Interviewer: How does a nanobody grip a surface where greasy helical side chains lie among charged ones? The target is an antibiotic biosynthesis monooxygenase from Nitrososphaeria.

Target sequence: MEKTNENSSFRVLATLEAKSESRQELMDFLVSLVIPARKEEGNISYDLYRSTQNPNEFLFDEVWRTKGDFDRHYDSLKSQNNRERVRGLLAKPLEINTYLRVTE

Starting nanobody: EVQLVESGGGLVQPGGSLRLSCAASGGSIGGYLMGWFRQAPGKEREFVAAIQSGFGARAYADSVKGRFTISADNSKNTAYLQMNSLKPEDTAVYYCAKDNRYGRTDWGQGTLVTVSS

In silico complex, binder last:
């Protein structure tokens, strides 16, 4: 993996909305991802939130050294058959938005 | 600095039970994600269980679901792993983990669990 001296952190906001009957199952699964993800190379932070306005909505706020580090993380989740499990728990498709830091 | 000390490991026969404890000092476990991991000889450290008691969230590796139960007692600043129906493949050093506010994880020194006849 190649680093640059100008490496901006790569931020990912992933929003997941559970079916009401699956809220707890989704939250339990998402919690299981946190500590392992923080051990992955290139992870700077990996935090899980639940919405104060919609109890079925969860947010991962992830920061990675590079897009490639995030891509490797995301690919590993697919290879663990997690994508099918999560898709069954969601009320709507997973939403992933990515950002580069503009301010320090 | 948070210090985590695991205890409760030992030798047990297949089908037996053990309860592991993870006592924390130098910081509270309340409001934080606590976890148990294990590492068998020659293998990578793998996820076993996690708890975030403030949200009632508990997660388990598929290999231990139905047999292991994670819990926490915030008043004793201690997390627990109740291990039932133990199998030889559960033999490993078990590590307690605590996440912190900056995305880093604190680890204990580990406690050995051996499941053998």
């Amino acid at each position: 993996m190649e680093k640059t001296n100008e490496n901006s952190s790569f931020r990912v906001l992933a929003t997941l909305e559970a079916k009401s009957e699956s809220r707890q199952e989704l939250m339990d699964f998402l919690v299981s991802l946190v500590i392992p993800a923080r051990k992955e190379e290139g992870n700077i932070s990996y935090d899980l939130y639940r919405s104060t306005q919609n109890p079925n909505e969860f947010l991962f706020d992830e920061v990675w050294r590079t897009k490639g580090d995030f891509d490797r993380h995301y690919d590993s989740l697919k290879s663990q058959n997690n994508r099918e499990r999560v898709r069954g728990l969601l009320a709507k498709p997973l939403e992933i938005n990515t950002y580069l830091r503009v301010t320090e | 600095e948070v210090q985590l000390v695991e205890s409760g490991g030992g030798l047990v026969q297949p089908g037996g039970s053990l309860r592991l404890s993870c006592a924390a000092s130098g910081g509270s476990i309340g409001g934080y994600l606590m976890g148990w991991f294990r590492q068998a000889p020659g293998k990578e450290r793998e996820f076993v269980a996690a708890i975030q008691s403030g949200f009632g969230a508990r997660a388990y590796a598929d290999s231990v679901k139905g047999r292991f139960t994670i819990s926490a007692d915030n008043s004793k600043n201690t997390a627990y792993l109740q291990m039932n129906s133990l199998k030889p493949e559960d033999t490993a050093v078990y590590y307690c983990a605590k996440d912190n506010r900056y995305g880093r994880t604190d680890w204990g020194q580990g406690t050995l669990v051996t499941v053998s006849s």

Designer: It has to cover the hydrocarbon while leaving polar groups with partners. Initially, binder Leu33 and Phe37 rest against target Ile35, CDR2 lies near target Asp28, and binder Asp99 pairs with target Arg38. Numbering is sequential along each chain, with no antibody scheme. All structures and binding outcomes here are computed predictions, not measurements.

Interviewer: Each variant faces the incumbent, the best design so far. What happens with G56T/G103I?

Designer: It ranks far worse. Binder Gly56 in CDR2 hydrogen-bonds through its backbone to target Gln24, while Gly103 in CDR3 grazes target Arg38. With both replaced, the nanobody cannot be placed reliably. Branched side chains may restrict loop shapes that glycine allows.

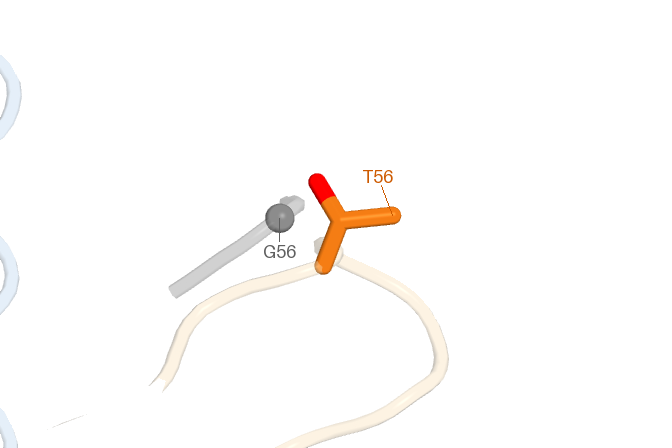
G56T is shown with the old residue gray and the new orange; target residues, blue in close-ups, are too distant to appear here. In every panel, a dashed line is a polar contact in that particular model; the text counts only contacts that most of the models share.

Interviewer: And L33T/N100Y?

Designer: This scores below the starting design. Binder Leu33 in CDR1 covers target Val34 and Ile35, and Asn100 in CDR3 skims target Arg38. The new arrangement is uncertain, but smaller, more polar threonine plausibly fits that hydrophobic patch less well.

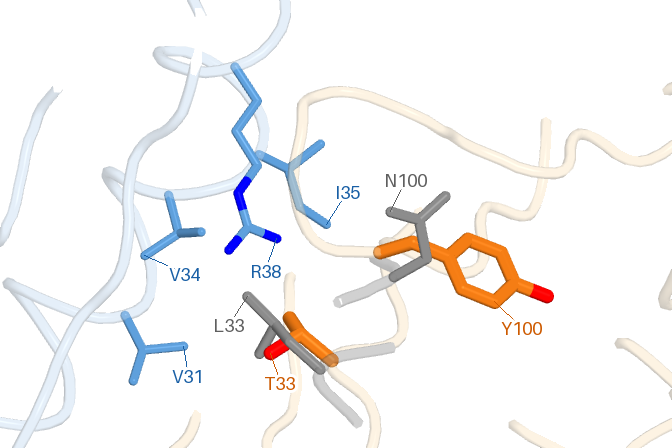
L33T/N100Y is shown with target Val31, Val34, Ile35 and Arg38.

Interviewer: What about F55D/A97I/T105W?

Designer: It is predicted to be highly damaging. Binder Phe55 in CDR2 lies against target Met27 and Arg50, whereas the two CDR3 positions have no lasting contact. Losing the aromatic surface could explain the result, though the modelled complex is too uncertain to tell.

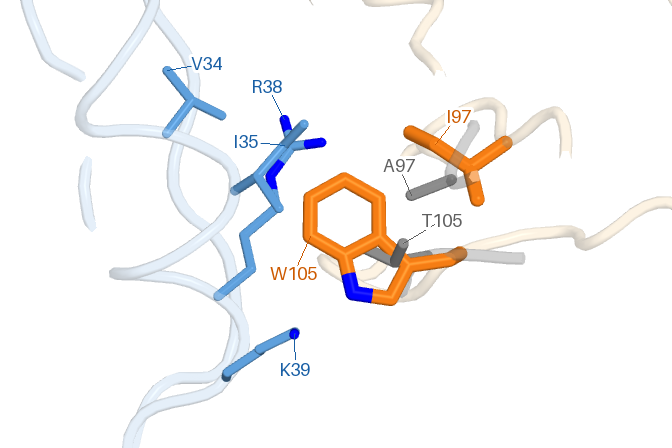
T105W and A97I appear with target Val34, Ile35, Arg38 and Lys39.

Interviewer: How does G54R/A57S fare?

Designer: It ranks better and becomes the incumbent. In CDR2, Ala57 rests against target Val31; Ser57 instead hydrogen-bonds to target Asp28, a small hydroxyl meeting a carboxylate. Binder position 54 has no persistent contact before or after. The new bond is the likelier explanation, but neither replacement is tested alone.

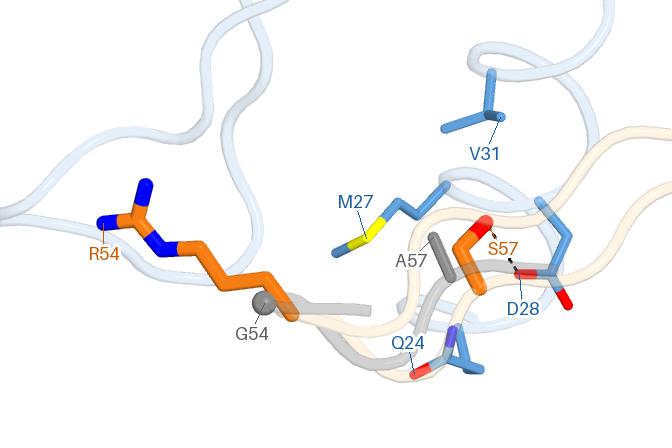
G54R/A57S is shown with target Gln24, Met27, Asp28 and Val31.

Interviewer: On that background, what does G56F/G103I/R104S do?

Designer: It is predicted to bind much worse, and its placement is unclear. The binder glycines beside target Gln24 and Arg38 again gain bulk, while Arg104 in CDR3, which only brushes target Arg38, loses its charge. Crowding or loop strain is a possible cause.

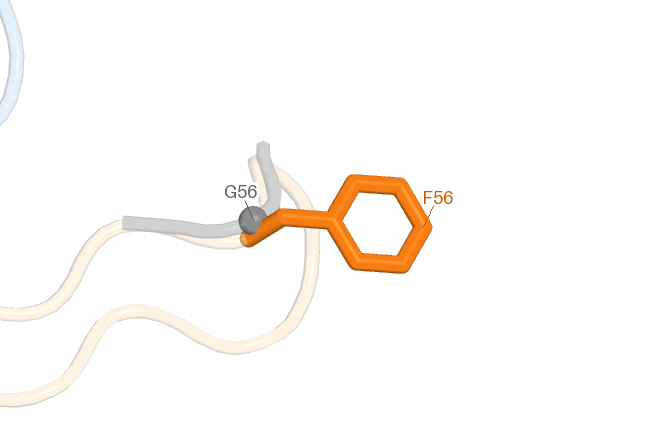
G56F is shown with no target residue near enough to draw.

Interviewer: And G56H/R58L/G103E?

Designer: That scores far below the incumbent. Binder Gly56 and Arg58 make backbone hydrogen bonds to target Gln24 and Asp28, respectively. Such bonds can survive replacement if the loop keeps its shape, but no dependable structure shows whether they do. Offering target Arg38 a glutamate at binder position 103 does not rescue the combination.

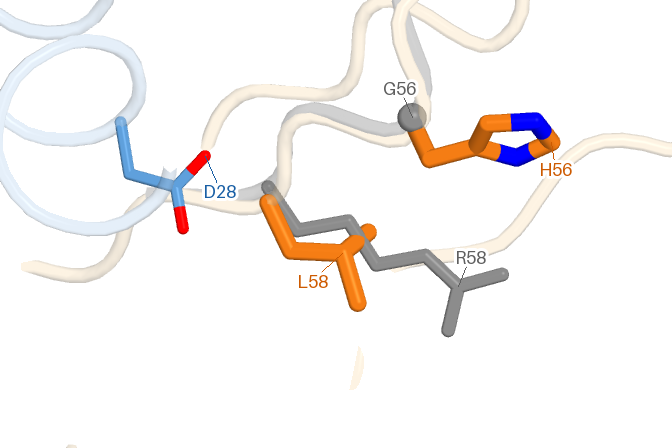
G56H and R58L appear with target Asp28.

Interviewer: What comes of S57T/Y102G?

Designer: The pair ranks much worse, leaving the binding geometry unresolved. Threonine keeps the hydroxyl that binder Ser57 offers target Asp28, but its extra methyl may disturb the fit. Binder Tyr102 has no stable contact, though glycine there could loosen CDR3.

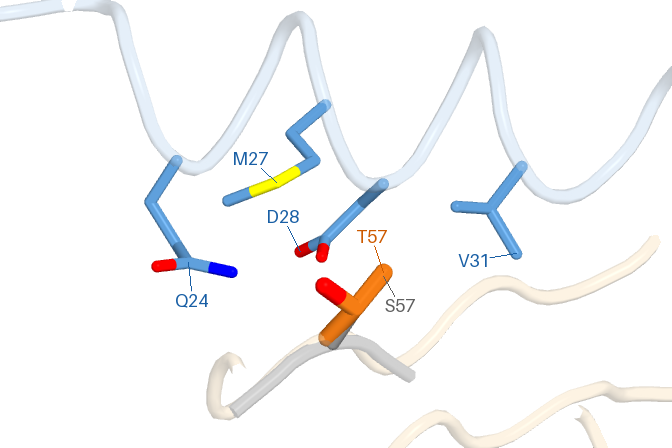
S57T is shown with target Gln24, Met27, Asp28 and Val31.

Interviewer: How about G35P/N100S/R104K?

Designer: Predicted binding is far worse. The original binder residues make only glancing contacts: Gly35 in CDR1 with target Ile35, the others with target Arg38. No reliable complex emerges, so contacts explain little. Proline might distort the binder's backbone.

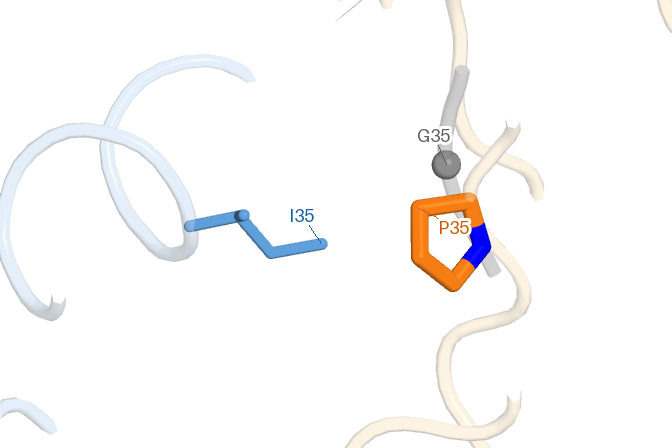
G35P appears with target Ile35.

Interviewer: And G35S/G56Q/A97L?

Designer: It ranks far below the incumbent. Binder Ser35 still grazes target Ile35, Gln56 keeps the backbone bond to target Gln24, and Leu97 turns a marginal contact with target Ile35 into real packing. Binder Arg101 even gains a salt bridge to target Asp47. However, framework Phe37 loses its contact with target Pro36, as does framework Trp107 with target Ile35. Perhaps the added bulk displaces more valuable aromatic packing.

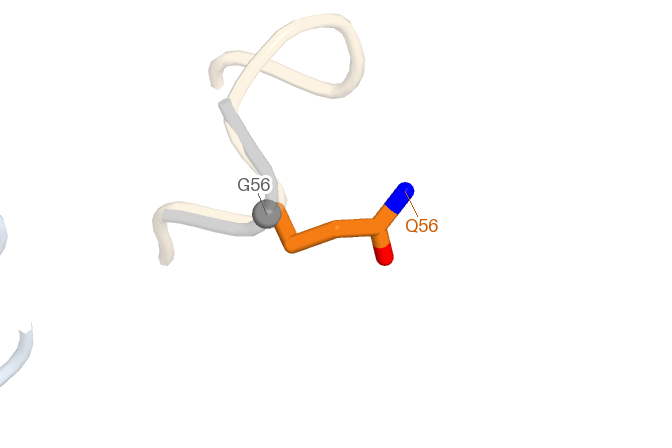
G56Q is shown with no target residue within drawing range.

Interviewer: What does L33Y/N100Y give?

Designer: A variant predicted to be strongly damaging, with no trustworthy placement. In the incumbent, binder Leu33 spans target Val31, Val34 and Ile35, and tyrosine may be too large or polar there. Both replacements of Leu33 come with N100Y, at the edge of target Arg38, so that change could also be responsible.

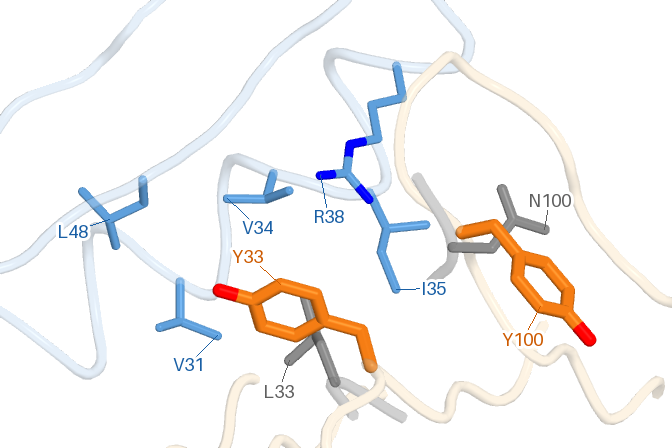
L33Y/N100Y is shown with target Val31, Val34, Ile35, Arg38 and Leu48.

Interviewer: What about G103S/T105V?

Designer: It scores far above the incumbent, and both replacements carry forward. Where binder Gly103 merely skims target Arg38, Ser103 nestles against target Arg38 and Ser45 and hydrogen-bonds to target Asp47 and the backbone of target Tyr46. Binder Val105 trades threonine's hydroxyl for a methyl, firming up faint contacts with target Ile35 and Arg38. Binder Arg104 also gains a backbone bond to target Arg38. A hydroxyl among polar groups and hydrocarbon beside isoleucine both make sense, though their contributions cannot be separated.

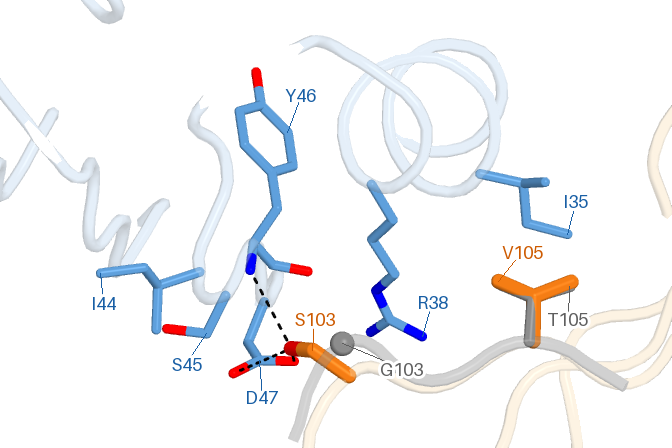
G103S/T105V appears with target Ile35, Arg38, Ile44, Ser45, Tyr46 and Asp47.

Interviewer: From there, how does N100Q/S103Q do?

Designer: It ranks much worse, and the interface becomes uncertain. Binder Asn100 hardly reaches target Arg38, whereas Ser103 is closely engaged. Glutamine can hydrogen-bond too, but is probably too long to reproduce serine's bonds to target Tyr46 and Asp47.

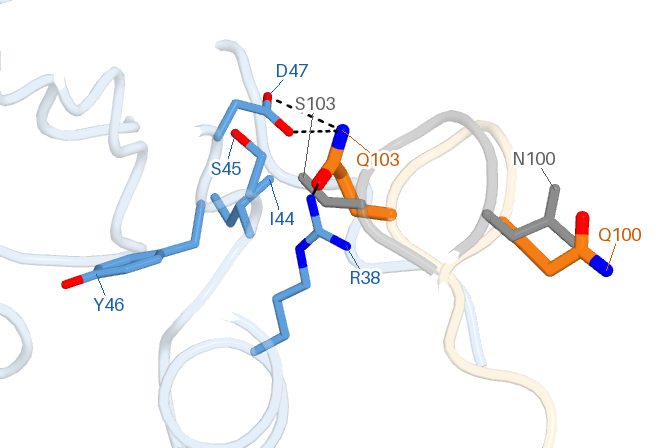
N100Q/S103Q is shown with target Arg38 and Ile44 through Asp47.

Interviewer: And F55M/D99Q/S103N?

Designer: This is predicted to bind far worse. It removes the binder's ring beside target Met27 and Arg50, the charge pairing with target Arg38, and the hydroxyl bonding to target Asp47. Any of these could matter, and no convincing structure distinguishes them.

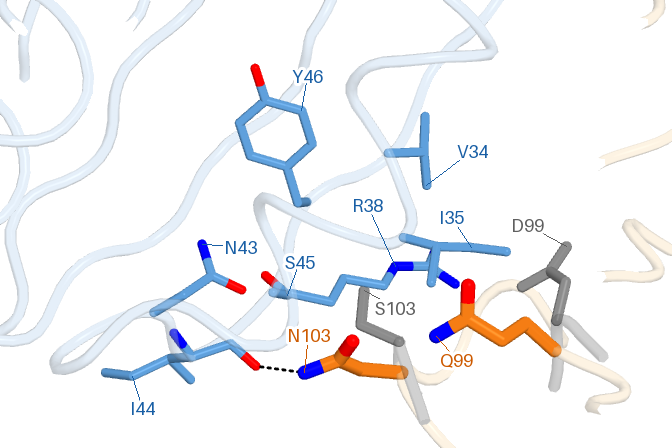
S103N and D99Q appear with target residues including Ile35, Arg38, Ser45 and Tyr46.

Interviewer: What happens with A59L/S103T?

Designer: It scores far below the incumbent, without a clear binding arrangement. Binder Ala59 in CDR2 sits against target Asp28 and Ser32, where leucine may lack room. Threonine retains a hydroxyl at binder position 103, but branching could misdirect it.

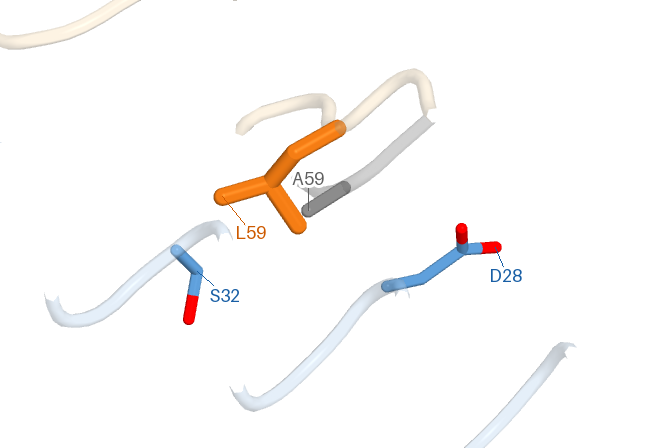
A59L is shown with target Asp28 and Ser32.

Interviewer: How about D99E/Y102R/R104K?

Designer: This combination is predicted to be advantageous and becomes the incumbent. Binder Glu99 preserves the salt bridge to target Arg38, and Arg102 lightly reaches target Ile44, where tyrosine has no regular contact. Binder Lys104 keeps the backbone bond to target Arg38 and adds a hydrogen bond to target Ile44's backbone. Binder Ser103 now hydrogen-bonds to target Arg38 in place of packing against it. The richer polar network may explain the gain, but no replacement earns individual credit; R104K also occurs in the much worse variant containing G35P.

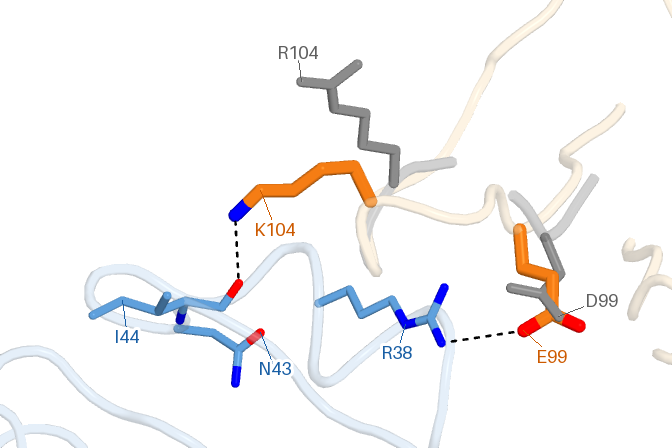
R104K and D99E appear with target Arg38, Asn43 and Ile44.

Interviewer: And S57N/S103K?

Designer: It ranks far worse. Binder Ser57 bonds to target Asp28, and binder Ser103 to target Arg38, Tyr46 and Asp47. The new contacts cannot be assigned, but longer side chains probably overshoot these partners, and lysine may also repel target Arg38.

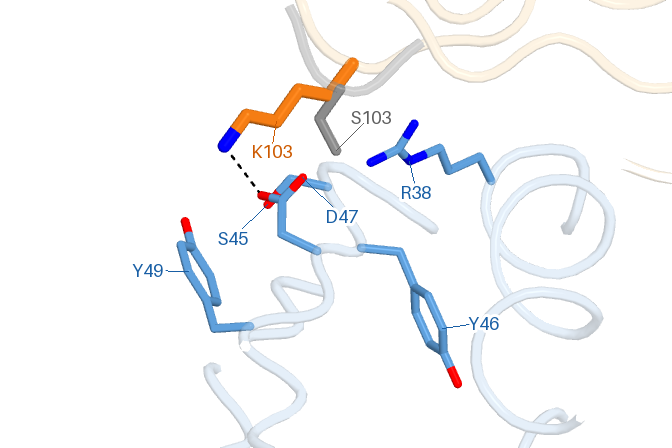
S103K is shown with target Arg38, Ser45, Tyr46, Asp47 and Tyr49.

Interviewer: Which design is best overall?

Designer: G54R/A57S/D99E/Y102R/G103S/R104K/T105V, which ranks far better than the start and has a confidently modelled interface.

Its sequence: EVQLVESGGGLVQPGGSLRLSCAASGGSIGGYLMGWFRQAPGKEREFVAAIQSRFGSRAYADSVKGRFTISADNSKNTAYLQMNSLKPEDTAVYYCAKENRRSKVDWGQGTLVTVSS

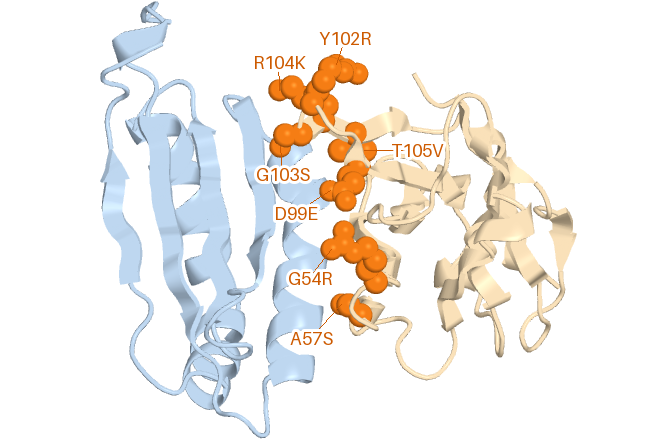
The final complex shows the target in pale blue and the binder in pale orange, with side chains that differ from the start as orange spheres.

Interviewer: So what does this target want from a binder?

Designer: The predictions favor hydrophobic cover around target Ile35, supplied by binder Leu33, Phe37, Ala97, Val105 and Trp107, with aromatic Phe55 against target Met27 and Arg50. They favor small hydroxyls at binder positions 57 and 103, facing target Asp28 and Asp47, respectively. An acid at binder position 99 pairs with target Arg38, and lysine at 104 reaches the backbone of target Ile44.

They disfavor variants that replace binder Gly56 or Leu33, enlarge Gly35, Ala59 or Ala97, or put anything bigger than serine at 57 or 103. Because replacements always come in combination, each of these preferences remains an inference.